Q: What is the target, and where is its site?

A: It is the ribosome hibernation promoting factor from Verrucomicrobiota, or possibly one domain of it. The site spans strands, a neighbouring helix and nearby loops.

Q: The target sequence is: MNGQINITGINLELTEALKNYVNEKAAKLFEHNDRIIRANFDLEYIPTKAPEQSFVAKSTIEIAGPNIVLSVTSADLYKSIDELMDKLIRQIRRAHRLEKEKRNHPQDIDIGDDIPKTK

The starting binder, a nanobody, is: QVQLVESGGGLVQAGGSLRLSCAASGRTSSIYLTAWFRQAPGKEREFVAAVFRNGSTYYADSVKGRFTISRDNAKNTVFLQMNSLKPEDTAVYYCAAFTDEVVPLAPGSVDYWGQGTQVTVSS

Folding the sequences together gives this model.
């Protein structure tokens, strides 16, 4: 394990099964980008929200550079976790690819003084 | 297009409070994350606080426990309640909108900026 994974629960129980599920999914993030220092996950049940917004999975990925943040809500905690992880892995792969190209072609990256936006 | 207009800045003594507002107009449904950044003279813009479309919040360590970011129910205005202000909080505060779902919290990732509002905290 090359990085640190922290899991916090709010208004829900962090069972061993839930912790194992999150740890297994999060380990894949470290496999795709070795610059990740720590992955923090906040899991919350908000019973006063509509069902589709009652289970929150939030992440802060500490990486060399600015932190990457994402929050997903749904009617099911495991669905929120799955969606969170799928979106994080895509961004982590993208960040790793851009960092690798920066090392190989540093002049091309420096040309973008007005940071280009992909839309 | 999205337009952001800040208000609520001003001069306040240390220990005081201010509430900043950011009113969004235009294609506001494209916004996933609204944030406040600040820039002190001679320094780079730095992240302060953010609120996601789903209501989740995130704070820089330097403001945790003192600042609160929130949205109104109409989803077009974001507030920054700043309590226990210190002279080190003196800066121009900018509202920022992110239209990408997963973003680094950096100025280069911001899609739309407001004009900024000055906050001055005197000792």
């Amino acid at each position: 394990m090359n990085g640190q994974i922290n899991i916090t629960g709010i208004n829900l129980e962090l069972t061993e099964a839930l912790k194992n599920y999150v740890n297994e999914k999060a380990a894949k993030l470290f496999e795709h980008n070795d610059r990740i220092i720590r992955a923090n996950f906040d899991l919350e049940y908000i019973p006063t929200k509509a069902p589709e917004q009652s289970f929150v999975a939030k992440s802060t990925i500490e990486i060399a550079g600015p932190n990457i943040v994402l929050s997903v809500t749904s009617a099911d905690l495991y669905k929120s976790i799955d969606e969170l992880m799928d979106k994080l892995i895509r961004q982590i792969r993208r960040a790793h690819r851009l960092e690798k190209e920066k090392r190989n072609h540093p002049q091309d990256i420096d040309i973008g003084d007005d940071i280009p936006k992909t839309k | 297009q999205v337009q952001l207009v800040e208000s609520g800045g001003g001069l306040v003594q240390a220990g005081g409070s201010l509430r900043l507002s950011c009113a969004a107009s235009g294609r506001t449904s494209s916004i996933y994350l609204t944030a406040w950044f600040r820039q002190a003279p001679g320094k780079e813009r730095e992240f302060v606080a953010a609120v996601f479309r789903n209501g989740s919040t995130y704070y820089a360590d330097s403001v945790k426990g003192r600042f609160t970011i929130s949205r109104d129910n109409a989803k077009n205005t974001v507030f920054l309640q700043m309590n226990s202000l210190k002279p080190e909080d003196t800066a121009v505060y900018y509202c920022a909108a992110f239209t990408d779902e997963v973003v680094p919290l950096a100025p280069g990732s911001v899609d739309y900026w407001g004009q900024g509002t000055q906050v001055t905290v005197s000792s």

How should I read what follows?

A: All structures and outcomes are model predictions, plausible but untested by experiment. Numbering runs sequentially along each chain, not by an antibody scheme. Swaps are always in the binder, and each candidate is compared with the template, the best design so far.

Q: In CDR3, V103 makes a backbone-to-backbone hydrogen bond with target V69. Assume V to I at position 103. Is binding predicted to drop?

A: Yes, it is predicted to drop, and the template stays. The candidate has no reliable pose. Isoleucine offers the same backbone, so its extra bulk may be the difficulty.

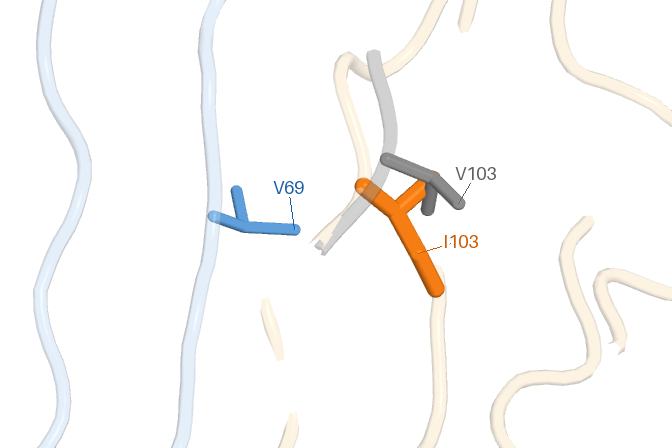
V to I at position 103 beside target V69, with the old side chain gray, the new one orange and target residues blue. Only one of the repeated predictions is pictured each time, with dashes for its possible hydrogen bonds; the text counts only contacts that most of the models share.

Q: In CDR2, F52 rests against target V69, L70 and S71, and S56 hydrogen-bonds to S71. Do F to Y at position 52 and S to Q at position 56 improve recognition?

A: No, predicted recognition worsens sharply, and the pair is dropped. The model cannot place the binder with confidence. Both side chains grow and might crowd S71, but neither can be blamed individually.

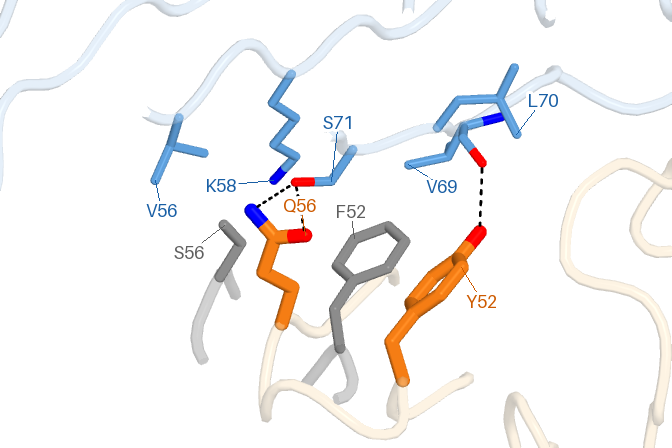
F to Y at position 52 and S to Q at position 56, with target V56, K58, V69, L70 and S71.

Q: Take F to L at position 52, at that same patch, with V to L at position 110, which has no steady target contact. Does the binder attach better?

A: No, it is predicted to attach far less well, so neither is kept. No dependable pose emerges. Leucine may fit the patch poorly, or the swap at 110 may disturb CDR3.

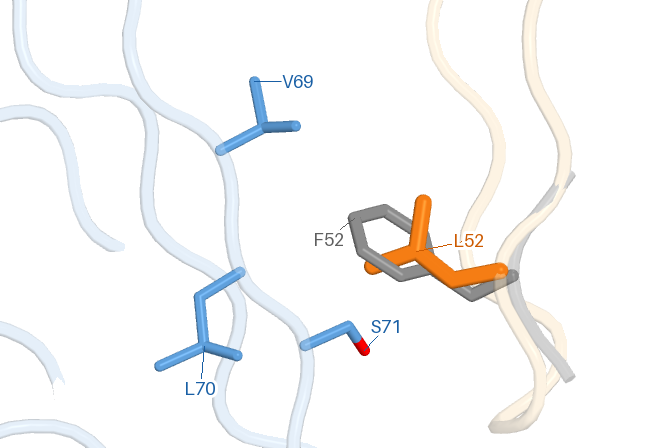
F to L at position 52, laid onto the template's pose, with target V69, L70 and S71.

Q: With F to N at position 52 alone, replacing the ring against target V69, L70 and S71, is the candidate stronger or weaker?

A: Neither, it is predicted to be about on par, and the template stays. N52 hydrogen-bonds to target S71, which plausibly offsets the lost packing.

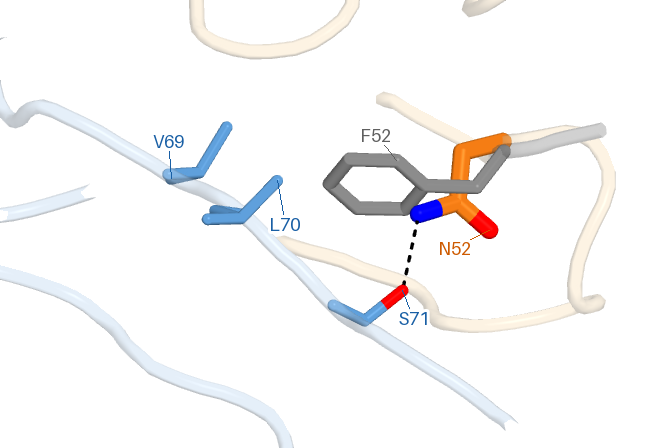
F to N at position 52, with target V69, L70 and S71.

Q: Binder D100 only grazes target T118. Is D to L at position 100 neutral for binding?

A: No, it is predicted to be highly detrimental and is discarded. The pose becomes uncertain. So faint a contact does not explain this; perhaps the aspartate supports the shape of CDR3.

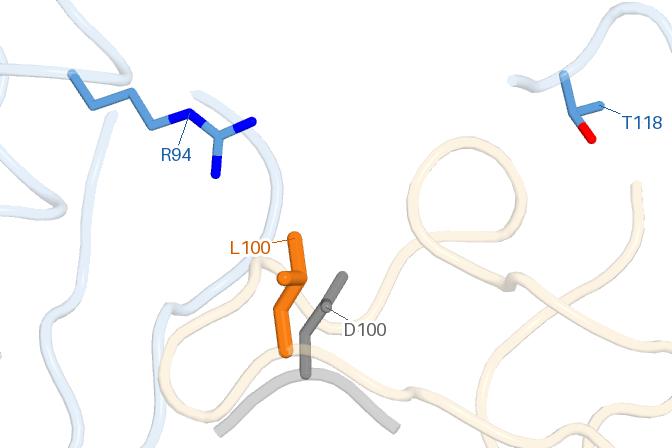
D to L at position 100, with target R94 and T118.

Q: Binder E101 packs against and salt-bridges target K87, near the like-charged E83. V102 sits against target L70, K87 and Q91, and V103 has its backbone bond to V69. Assume E to W at position 101, V to W at position 102 and V to F at position 103. Is binding predicted to drop?

A: Yes, it is predicted to drop steeply, and all are rejected. There is no trustworthy pose. The swaps remove a charge partner for K87 and probably overfill the space between strand and helix.

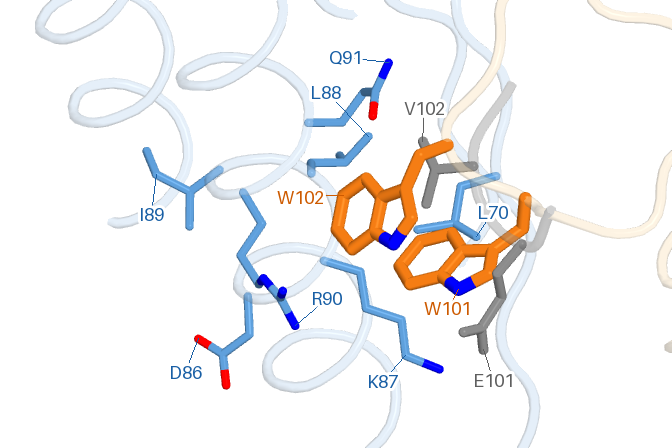
E to W at position 101 and V to W at position 102, laid onto the template's pose, with target L70, K87 and Q91 among those drawn.

Q: Binder D111 forms a salt bridge with target K117. Does D to R at position 111 improve recognition?

A: No, predicted recognition is much worse, so the aspartate stays. The binder has no convincing placement. Reversing the charge likely turns attraction to the lysine into repulsion.

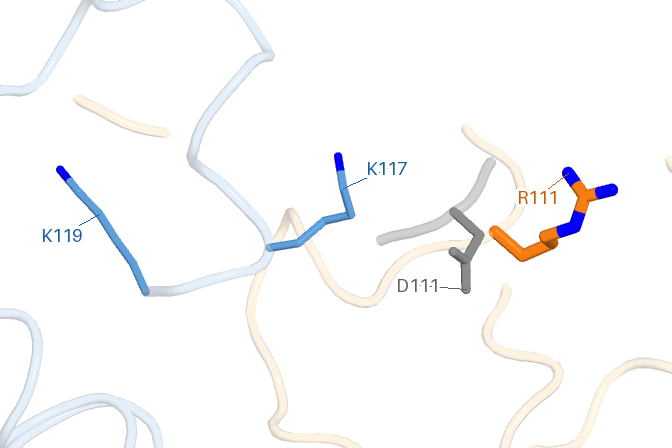
D to R at position 111, with target K117 and K119.

Q: Binder Y58 lies against target T60 and V69 and hydrogen-bonds to N67. After Y to S at position 58, does the binder attach better?

A: No, it is predicted to attach much less well, and the swap is dropped. No reliable pose remains. Serine is probably too small to cover the surface that the ring covers.

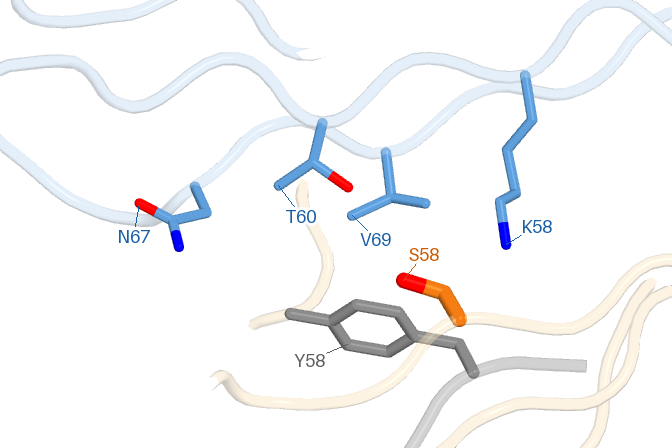
Y to S at position 58, with target K58, T60, N67 and V69.

Q: Besides Y58 with those contacts, binder P104 leans on target P66, and G108 brushes target I115. With Y to F at position 58, P to S at position 104 and G to D at position 108, is the candidate stronger or weaker?

A: Much stronger, by prediction, and it becomes the template. F58 packs against target K58 and V69, S104 lightly touches P66, N67 and I68, and D108 has no steady contact. Binder V103 also gains packing on V69. CDR3 may settle better along the strand, though no single swap can take the credit.

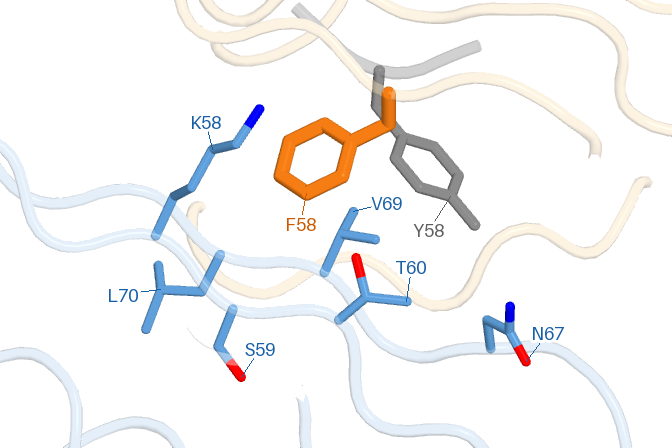
Y to F at position 58, with target K58, S59, T60, N67, V69 and L70.

Q: In this template, F52 still rests against target V69, L70 and S71. Is F to N at position 52 neutral here?

A: No, it is predicted to be beneficial and is carried forward. N52 again hydrogen-bonds to target S71, and binder E101 gains packing on L70. Losing the ring may let the loops sit closer. The same swap is level in the starting design, so its value appears to depend on its surroundings.

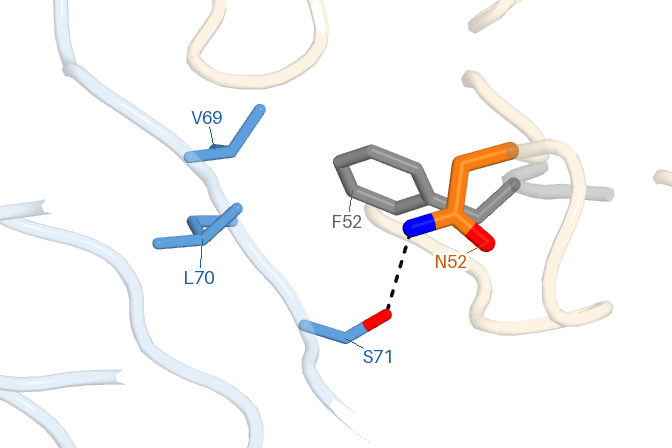
F to N at position 52, with target V69, L70 and S71.

Q: Binder V102 contacts target L70, K87 and Q91, and S104 skims P66, N67 and I68. L105 bonds backbone to backbone with target N67 and packs against V69. Assume V to I at position 102, S to P at position 104 and L to I at position 105. Is binding predicted to drop?

A: Yes, it is predicted to drop, and the template stands. I102 loses K87, P104 rests on P66, and I105 keeps the leucine's contacts. Binder V103, though unchanged, loses both its backbone bond and its packing with V69, suggesting that the swaps together pull the loop off the strand.

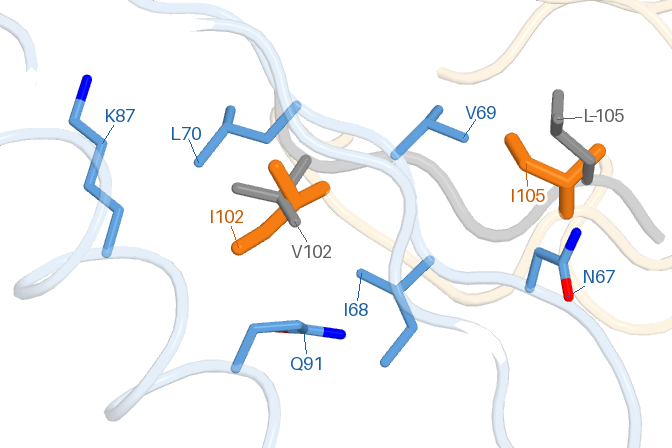
V to I at positions 102 and L to I at 105, with target N67, I68, V69, L70, K87 and Q91.

Q: Binder E101 packs against target L70 and K87 and salt-bridges the lysine. Does E to W at position 101 alone improve recognition?

A: No, predicted recognition falls greatly, so the glutamate stays. W101 only brushes L70, S71 and K87, and the pose shifts. A new salt bridge between binder D108 and target K102 apparently cannot make up for what is lost at K87.

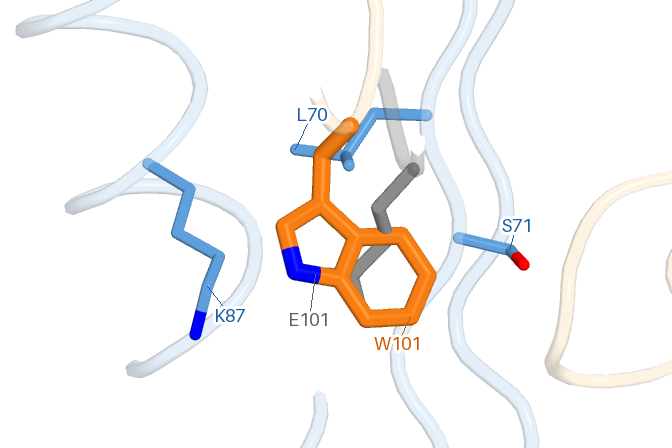
E to W at position 101, with target L70, S71 and K87.

Q: Binder S56 now packs against target K58 as well as bonding to S71, and E101 pairs with K87. After S to G at position 56 and E to R at position 101, does the binder attach better?

A: No, it is predicted to attach far less well, and both are discarded. The pose is uncertain. Glycine removes the hydroxyl and arginine brings positive charge toward K87; either could be responsible.

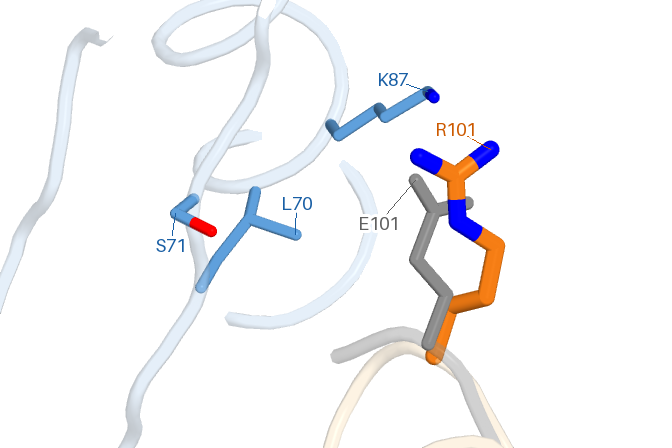
E to R at position 101, laid onto the template's pose, with target L70, S71 and K87.

Q: Binder A106 sits against target P66. With A to G at position 106, is the candidate stronger or weaker?

A: Stronger, the model predicts, and this is the new template. G106 scarcely meets P66, so added contact is not the explanation. Glycine may let the loop turn with less strain.

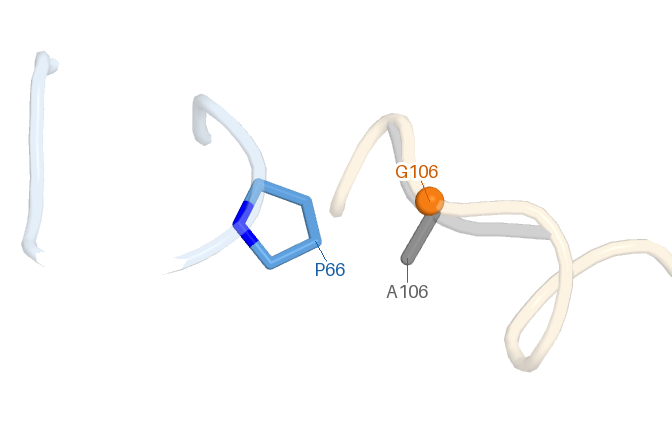
A to G at position 106, with target P66.

Q: In CDR1, Y32 hydrogen-bonds to the backbone of target S71. Binder F58 packs against target K58 and V69, and V103 both bonds to and packs against V69. Are Y to L at position 32, F to Y at position 58 and V to L at position 103 neutral together?

A: No, they are predicted to be very detrimental, and none is kept. The model finds no secure pose. A larger residue at 103 recalls the earlier isoleucine, but the other swaps may contribute.

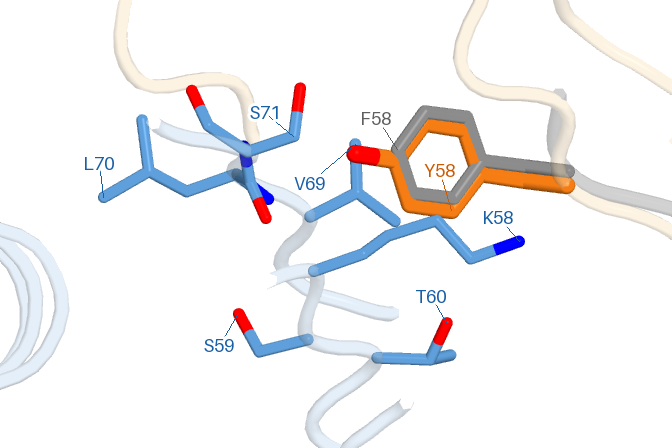
F to Y at position 58, with target K58, S59, T60, V69, L70 and S71.

Q: Assume V to E at position 103, where valine holds target V69, and S to A at position 104, where serine skims P66, N67 and I68. Is binding predicted to drop?

A: Yes, a large drop is predicted, leaving the template unchanged. A104 keeps the light contacts. E103 keeps the backbone bond but loses the packing on V69. A charge beside that nonpolar residue is the likelier cause, although it is not isolated.

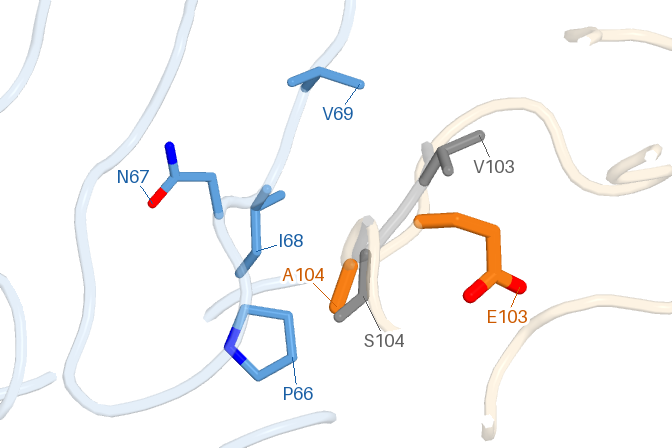
V to E at position 103 and S to A at position 104, with target P66, N67, I68 and V69.

Q: Binder Y32 bonds to the backbone of target S71, and F58 lies against target K58 and V69. Do Y to W at position 32 and F to W at position 58 improve recognition?

A: Yes, predicted recognition improves, and both enter the template. W32 has no steady target contact. W58 spreads across target K58, T60, V69, L70 and S71, and hydrogen-bonds to T60 and the backbone of S59. Its broad ring and polar nitrogen plausibly suit this mixed surface, though the swaps are only assessed together.

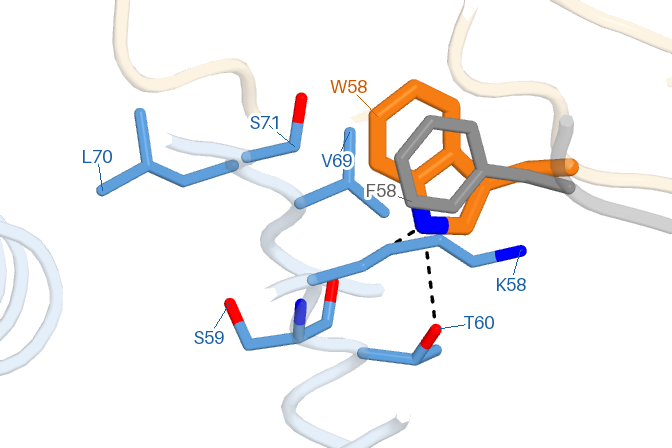
F to W at position 58, with target K58, S59, T60, V69, L70 and S71.

Q: Binder G106 hardly touches target P66. After G to Y at position 106, does the binder attach better?

A: No, it is predicted to attach far less well, so glycine stays. Y106 does pack against P66, but as with alanine, that contact may be worth less than a small, flexible residue in the loop.

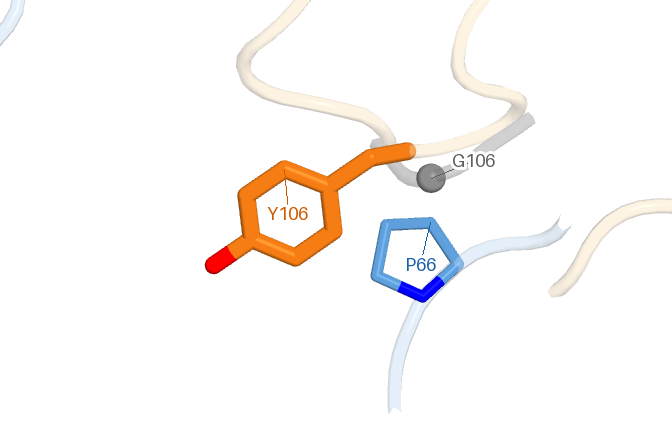
G to Y at position 106, with target P66.

Q: Which design is best overall?

A: The template carrying W32, N52, W58, S104, G106 and D108. It is predicted to bind far better than the start, with a confidently modelled interface.

Its sequence is: QVQLVESGGGLVQAGGSLRLSCAASGRTSSIWLTAWFRQAPGKEREFVAAVNRNGSTWYADSVKGRFTISRDNAKNTVFLQMNSLKPEDTAVYYCAAFTDEVVSLGPDSVDYWGQGTQVTVSS

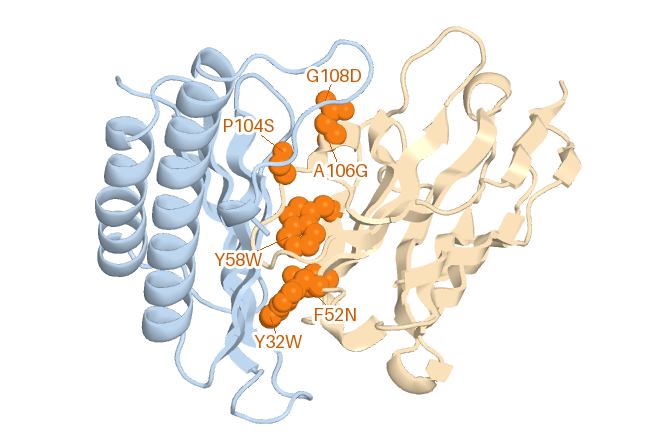
The final complex, with the target pale blue, the binder pale orange and side chains that differ from the start as orange spheres.

Q: What does this target want from a binder?

A: The predictions favor gripping the target strand from N67 to S71 with both CDR2 and CDR3. In CDR2, that means small polar residues, N52, N54 and S56, bonding to target S71, the backbone of T57 bonding to target K58, and a large aromatic at 58, with tryptophan covering the most. In CDR3, it means glutamate at 101 for target K87, compact valines at 102 and 103, backbone bonds from V103 and L105 to target V69 and N67, and glycine at 106.

They favor keeping the aspartates at 100 and 111, and avoiding a small residue at 58, bulk at 101, 103 or 106, and positive charge facing the target's lysines. Bulk at 102 and charge at 103 also look unfavorable, though both appear only alongside other swaps.